Minibinder design against an Enterobacterales ATP-binding cassette domain-containing protein

The target is an ATP-binding cassette domain-containing protein from Enterobacterales.

Target sequence: LGMVFQNFNLFPHMTVLANCTFALKLALRMAGAQAEAVARDYLQKVNVLDQAEKYPGELSGGQQQRVAIARALCLQ

Starting binder sequence: SRLSSEIEYLGDLLVDYADLLAPSEFKMWVDSFIENSAKNLSKKEFKELKKALSNFAKKNQKEVFKLKAQFRKGELSREETKEALVALVKANQ

Folding the sequences together gives this model.
Amino acid sequence: LGMVFQNFNLFPHMTVLANCTFALKLALRMAGAQAEAVARDYLQKVNVLDQAEKYPGELSGGQQQRVAIARALCLQ
Amino acid sequence: SRLSSEIEYLGDLLVDYADLLAPSEFKMWVDSFIENSAKNLSKKEFKELKKALSNFAKKNQKEVFKLKAQFRKGELSREETKEALVALVKANQ
């Protein structure tokens, strides 16, 4: 359950938002609009929503970790 | 069939998410799909999917990049892009 989401590594060529929505659509088969709303909510909770349209390579290591945490939390 | 439905769904995800993937990232991305498909398929169907997608990930990443680039440039519609991606997967069955 949420296997891809055990890996801290983000997909570098997907945006922050896409890393989260992909996990939701893959694991929970969530509709795209719902997946986006849920992902944005959790990205806000970890204070990286303003980075949603950036790619992981544009982020600090701490920001990348927060995105990975948000992705994992989306799936709980 | 459920196997056909999973391949169609992979096509949708490839259009939506596979913007630009490095070779090692492409395989990891496809492997994530395989692992999450097990709950949706019989044992036999899962074995077939895993074999096809493992070959697809190994052999077709350049074609995937080309199709996505054509889609981004407006040279292919979303449906044309998805159909081409699904065809690449089915060619590995």
């Amino acid at each position: 359950l949420g296997m891809v989401f055990q890996n801290f590594n983000l997909f570098p060529h997907m945006t922050v938002l896409a890393n989260c929505t992909f996990a939701l659509k893959l694991a929970l088969r969530m509709a795209g609009a719902q997946a986006e709303a849920v992902a944005r909510d959790y990205l806000q909770k970890v204070n990286v929503l303003d980075q949603a349209e950036k790619y992981p390579g544009e982020l600090s290591g701490g920001q990348q970790q927060r995105v990975a945490i948000a992705r994992a939390l989306c799936l709980q | 069939s459920r196997l056909s439905s999973e391949i169609e769904y992979l096509g949708d995800l490839l259009v939506d998410y596979a913007d630009l993937l490095a070779p090692s990232e492409f395989k990891m991305w496809v492997d994530s799909f395989i692992e999450n498909s097990a709950k949706n398929l019989s044992k036999k169907e899962f074995k077939e999917l895993k074999k096809a997608l493992s070959n697809f990930a190994k052999k077709n990443q350049k074609e995937v990049f080309k199709l996505k680039a054509q889609f981004r440039k407006g040279e292919l519609s979303r449906e044309e892009t998805k159909e081409a991606l699904v065809a690449l997967v089915k060619a590995n069955q």

All structures and outcomes here are model predictions, and none has been measured experimentally.

In step 1, introducing N36A gives steady predicted binding relative to the parent, the best design so far and here the starting binder. In the binder's second helix, alanine rests against target L26 as asparagine does, so the amide appears dispensable. Binder L21 also picks up target M14, but the change is not kept.

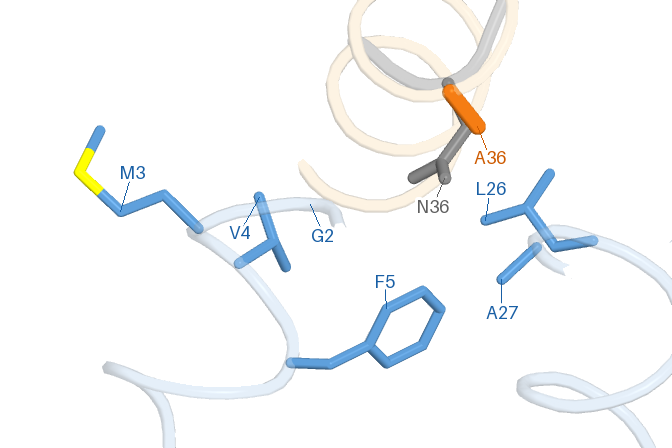
N36A near target L26 and A27, with the old side chain in gray, the new one in orange and target residues in blue. In every panel, a dashed line is a polar contact in that particular model; the text goes by what most predictions agree on, which may be fewer bonds.

Step 2 puts L13H in the binder, likely making it a poorer binder than the parent. Leucine in the first helix lies against target K25, whereas the histidine variant cannot be placed reliably on the target. A polar ring may be a poor partner for the lysine's hydrocarbon stem.

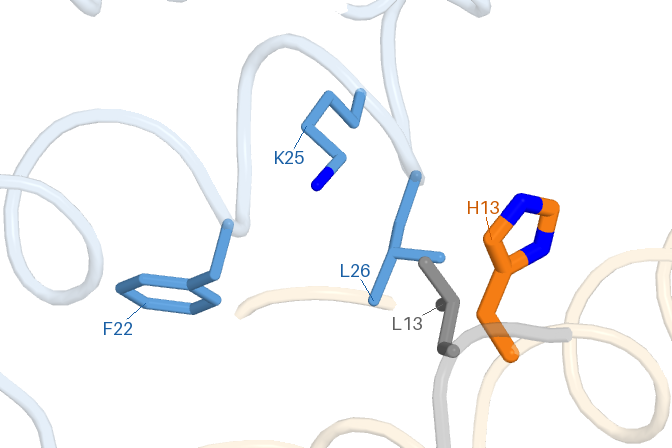
L13H beside target F22, K25 and L26.

Step 3, S32L, probably leaves the binder holding the target just as tightly. Serine in the second helix only grazes target F11 and L26, while leucine reaches F5, F8 and L26. Small gains appear elsewhere, but binder E25 loses its contact with target P12 and its hydrogen bond to H13, which may cancel the benefit.

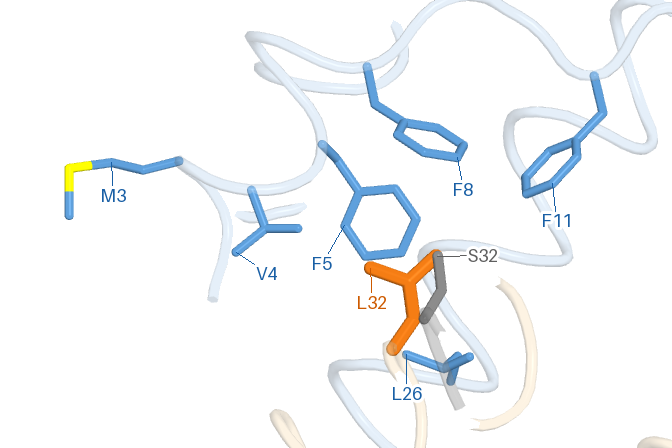
S32L among target F5, F8, F11 and L26.

In step 4, the binder bearing S32F and N36V is predicted to engage the target about as tightly as the parent does. F32 settles into a largely hydrophobic patch that includes target F5, F8, F11, F22 and L26, and V36 adds target F5 and A27 to the existing L26 contact. Meanwhile binder D16 loses its salt bridge to target K25, and binder Y17 its hydrogen bond to target T21. Extra packing seems to come at the cost of polar contacts, and the parent stays.

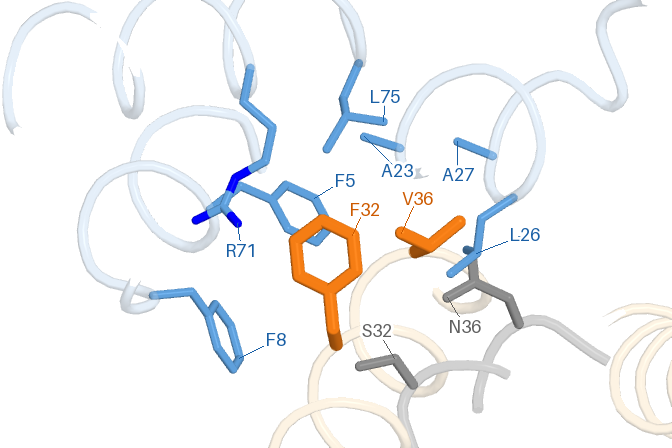
S32F and N36V with target F5, F8, L26, A27 and neighbors.

If we introduce E35L and K39Y in step 5, we expect looser binding. In the parent's second helix, E35 has no lasting contact and K39 only brushes target L26 and A27. The variant has no dependable bound arrangement, and these sparse contacts do not explain why.

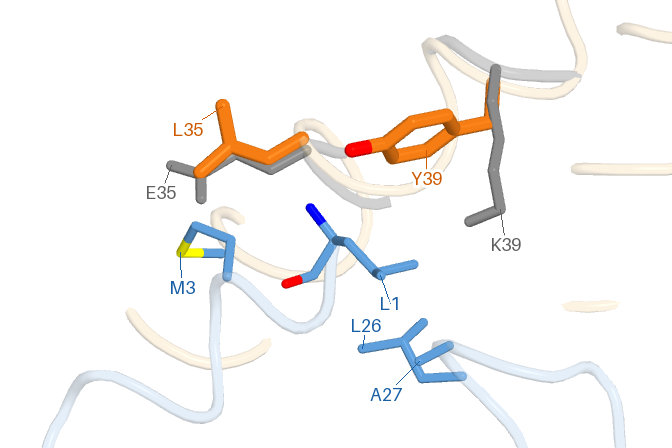
E35L and K39Y near target L26 and A27, laid onto the parent's pose.

Step 6 combines E6I and L21I, likely giving a poorer binder than the parent. E6 in the first helix forms a salt bridge with target R29, while L21 in the following loop has no stable partner. The variant's placement is uncertain. Isoleucine cannot pair with arginine's charge, which is a plausible cause, although the loop change may contribute.

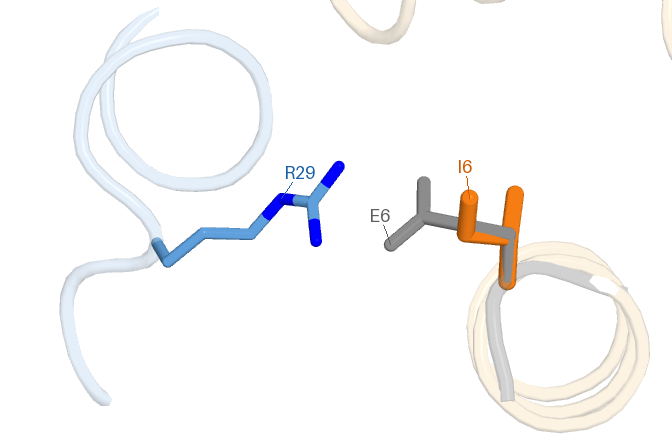
E6I opposite target R29, laid onto the parent's pose.

In step 7, D16W with E35I probably leaves the binder holding the target less tightly, and the model finds no convincing complex. Tryptophan replaces the first-helix carboxylate that pairs with target K25 with a bulky, neutral ring. Position 35 has no regular contact to lose, but its share in the result is not isolated.

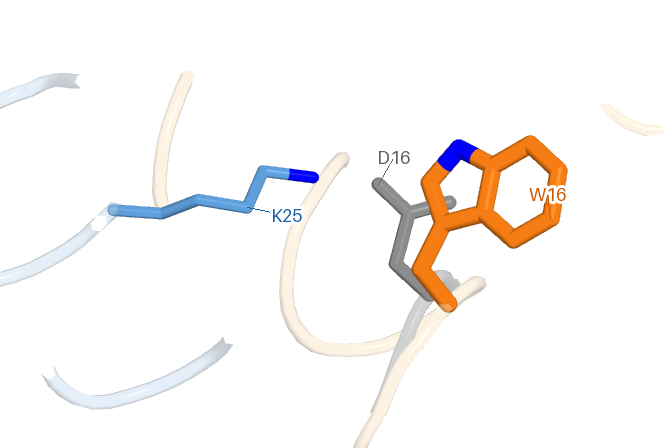
D16W opposite target K25, laid onto the parent's pose.

The step 8 binder, bearing D16S and N36D, is predicted to engage the target less tightly than the parent does, again without a reliable placement. Serine gives up the salt bridge to target K25, and aspartate puts a charge beside hydrophobic target L26. Either could be costly.

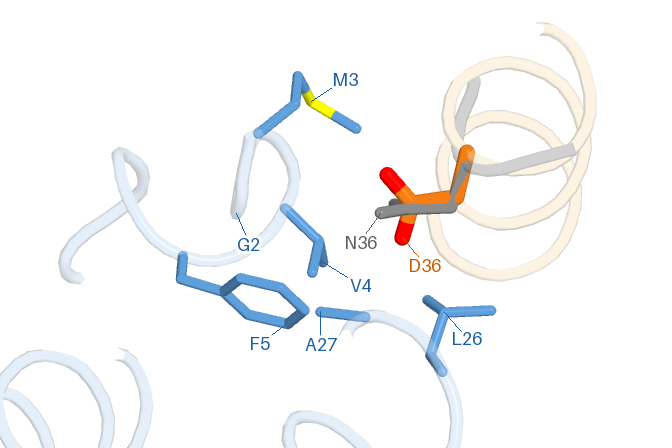
N36D near target L26 and A27, laid onto the parent's pose.

Introducing L10F and L20Q in step 9 gives much tighter predicted binding. Both sit in the first helix, where position 10 has no consistent target contact before or after. L20 only skims target H13, but Q20 lies against target M14 and hydrogen bonds to T15, including its backbone. An amide suits the exposed polar groups of this target loop, so Q20 is the more visible explanation, though F10 could help within the binder. Both changes enter the new parent.

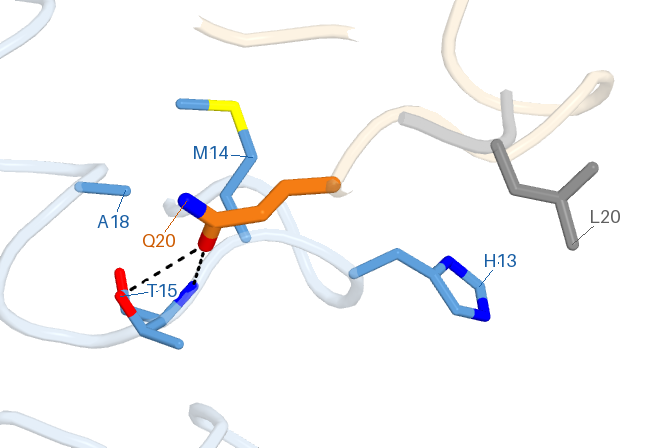
L20Q near target H13, M14, T15 and A18, with the old binder laid onto the new pose.

Step 10 puts Q20Y and L21I in the binder, likely making it far poorer than the parent. Tyrosine touches target M14 and A18 but loses the hydrogen bonds to T15, and position 21 remains without a steady partner. Binder Y17 also loses target A18, and binder E25 loses target F11. This suggests that a ring is no substitute for the amide, with L21I as a possible second cause.

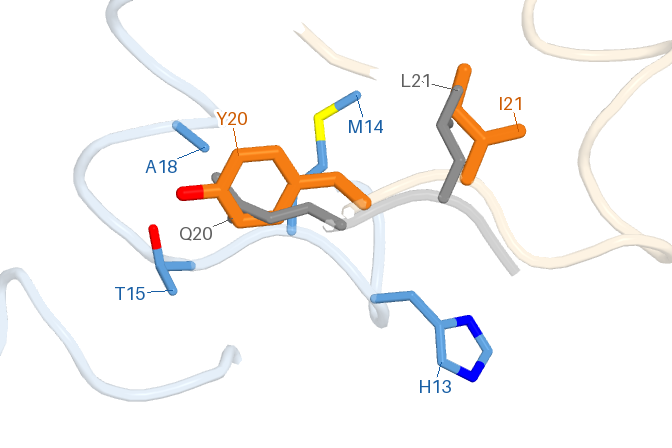
Q20Y and L21I near target H13, M14, T15 and A18.

In step 11, E25L with N40S probably leaves the binder holding the target far less tightly. In the parent's second helix, E25 lies along target F11, P12 and H13 and hydrogen bonds to H13, while N40 hardly reaches target R29. The variant cannot be positioned with confidence. Leucine may fit the target loop poorly, but the two changes cannot be separated.

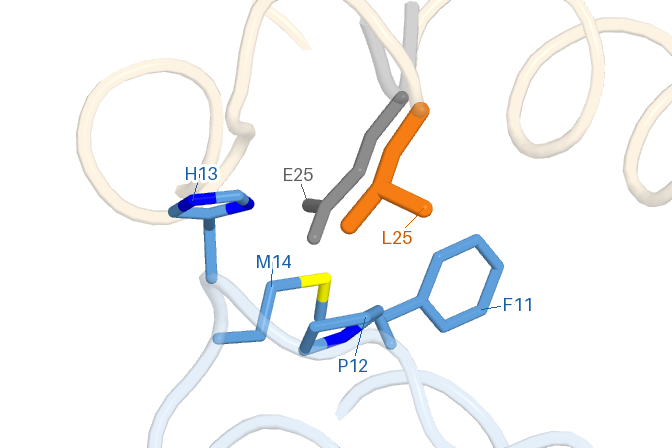
E25L beside target F11, P12, H13 and M14, laid onto the parent's pose.

The step 12 binder, bearing E6F and S24D, is predicted to engage the target far less tightly than the parent does, with no clear bound arrangement. The salt bridge to target R29 is again removed, and a charge replaces a second-helix serine that just grazes target H13. The echo of step 6 points toward a need for E6.

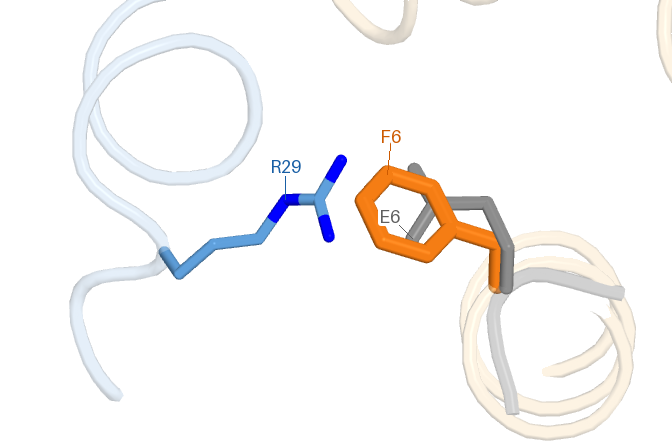
E6F opposite target R29, laid onto the parent's pose.

If we introduce N36A again in step 13, now alongside F10 and Q20, we see tighter predicted binding. Both side chains touch target L26, so the contacts do not explain the gain. Alanine favors helices and suits a nonpolar neighbor, but step 1 suggests that any benefit depends on the rest of the binder. The change is carried forward.

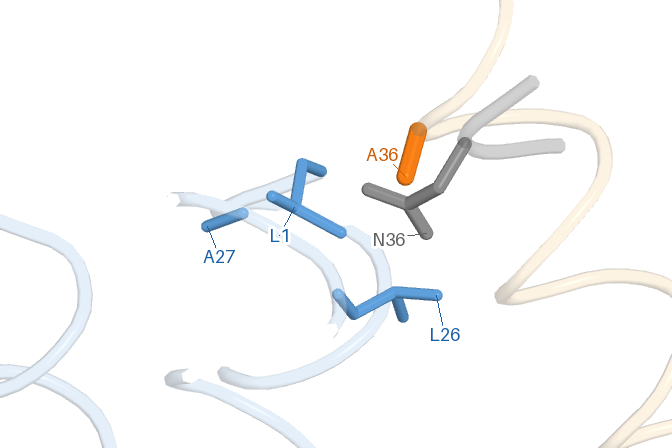
N36A near target L1, L26 and A27.

Step 14 pairs Y9E with Y17W, likely giving a far poorer binder than the parent. Both tyrosines are in the first helix. Y9 hydrogen bonds to the backbone of target K25 and leans on R29. Y17 nestles among target M14, A18, F22 and K25, hydrogen bonding to T21 and the F22 backbone. The variant has no trustworthy placement, plausibly because glutamate lacks the ring and tryptophan is larger and lacks the hydroxyl.

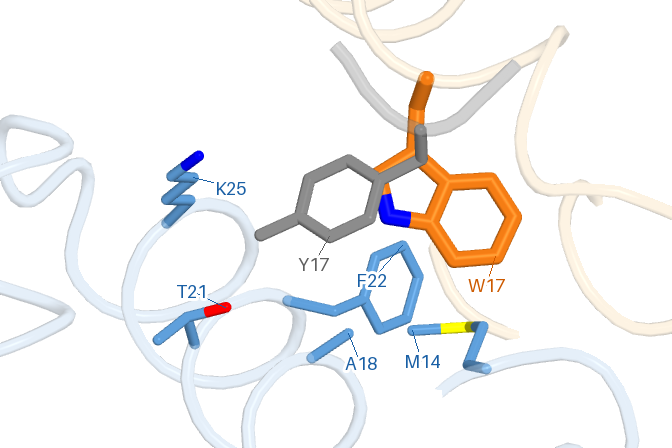
Y17W among target M14, A18, T21, F22 and K25.

In step 15, A22Q with E25F probably leaves the binder holding the target just as tightly. Glutamine in the binder's loop keeps alanine's contact with target H13. F25 retains target P12 and H13 but gives up F11 and the hydrogen bonds, and binder S32 loses target F22. Those hydrogen bonds therefore seem replaceable, perhaps because a flat ring covers proline and histidine better than the leucine of step 11. Neither change is kept.

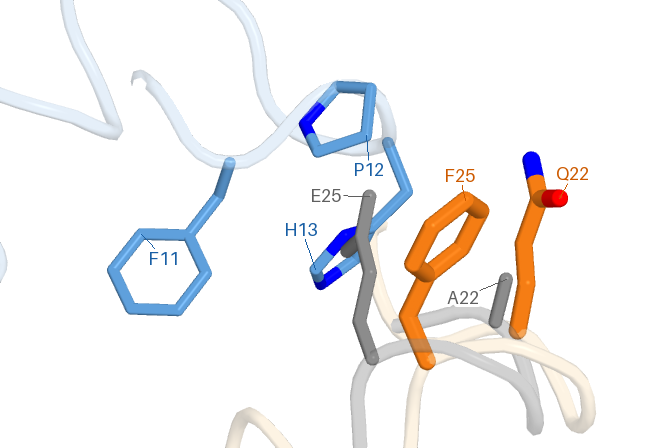
A22Q and E25F beside target F11, P12 and H13.

The step 16 binder, bearing W29F and S37A in its second helix, is predicted to engage the target more tightly than the parent does. Phenylalanine keeps tryptophan's contacts with target F11 and F22, and binder L21 now reaches F11 too. Position 37 has no lasting target contact either way. The smaller ring may let the surfaces fit more closely, and alanine may steady the helix. Both changes are carried forward, without either being isolated.

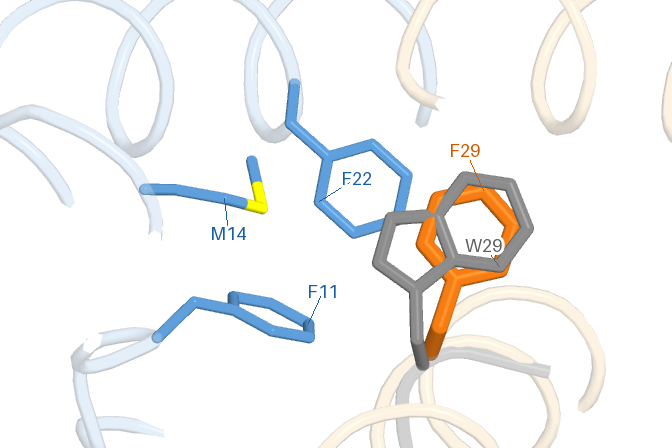
W29F beside target F11, M14 and F22.

Introducing E6A and K39W in step 17 gives much looser predicted binding. Alanine removes the salt bridge to target R29, and tryptophan replaces a lysine that in this parent hydrogen bonds to the backbone of target A27. No reliable complex emerges, and either loss could be responsible.

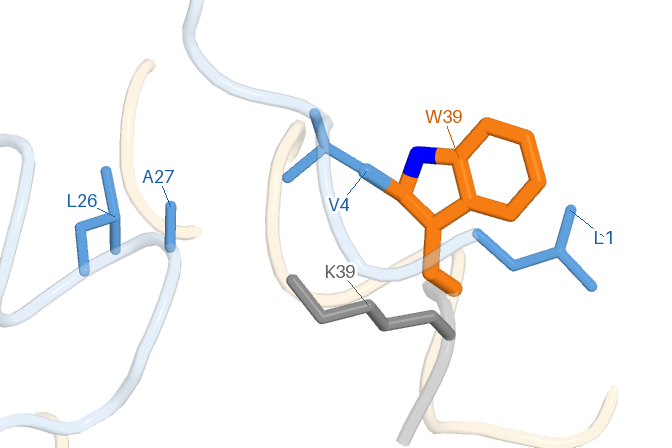
K39W near target L26 and A27, laid onto the parent's pose.

Step 18 puts Y17R in the binder, likely making it far poorer than the parent. Arginine keeps only target M14 from tyrosine's contacts and brings a positive charge close to target K25. Binder D16 loses its salt bridge to that lysine, and binder Q20 loses target M14 and the T15 backbone. Lost packing and charge repulsion appear to unsettle the neighboring contacts as well.

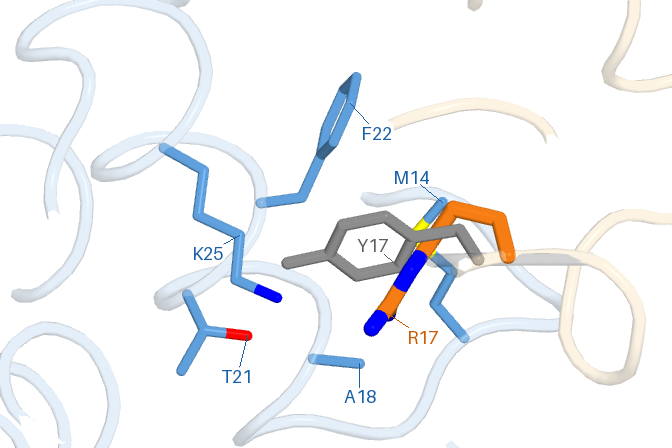
Y17R among target M14, A18, T21, F22 and K25.

The best design comes from step 16 and carries L10F, L20Q, W29F, N36A and S37A. It has a confidently modelled interface and is predicted to bind far better than the starting binder.

Final binder sequence: SRLSSEIEYFGDLLVDYADQLAPSEFKMFVDSFIEAAAKNLSKKEFKELKKALSNFAKKNQKEVFKLKAQFRKGELSREETKEALVALVKANQ

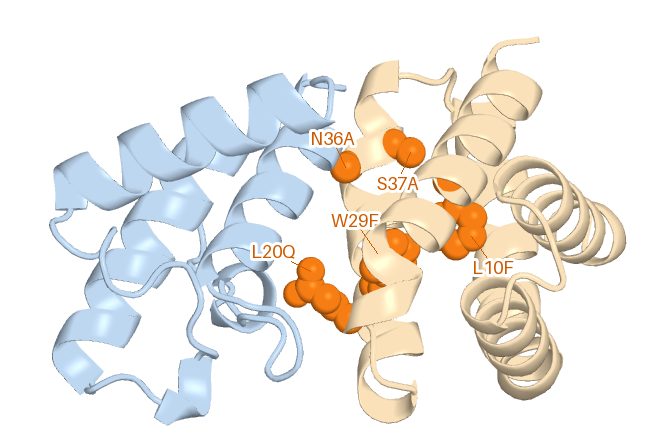
The final complex, with the target in pale blue, the binder in pale orange and the changed side chains as orange spheres.

For this target, the predictions favor a hydrophobic center bordered by well-matched polar groups. Binder Y17 supplies both a ring and a hydroxyl near target T21 and F22, and L13 offers a nonpolar surface to target K25; each is supported by a single change. Binder F29, M28 and L21 cover target F11, while F33 and a small A36 meet target L26. Around them, the favored design has an amide at 20 for target T15, acids at 6 and 16 for target R29 and K25, and Y9 and K39 for the target backbone, although the evidence for these comes from paired changes. Position 25 accepts glutamate or, alongside Q22, phenylalanine against target P12 and H13.

The predictions argue against a positive charge at 17 or histidine at 13 and, less directly, against removing the acids, replacing Q20 with a ring or placing a charge beside target L26. Larger hydrophobic residues at 32 add contacts without a predicted gain in binding.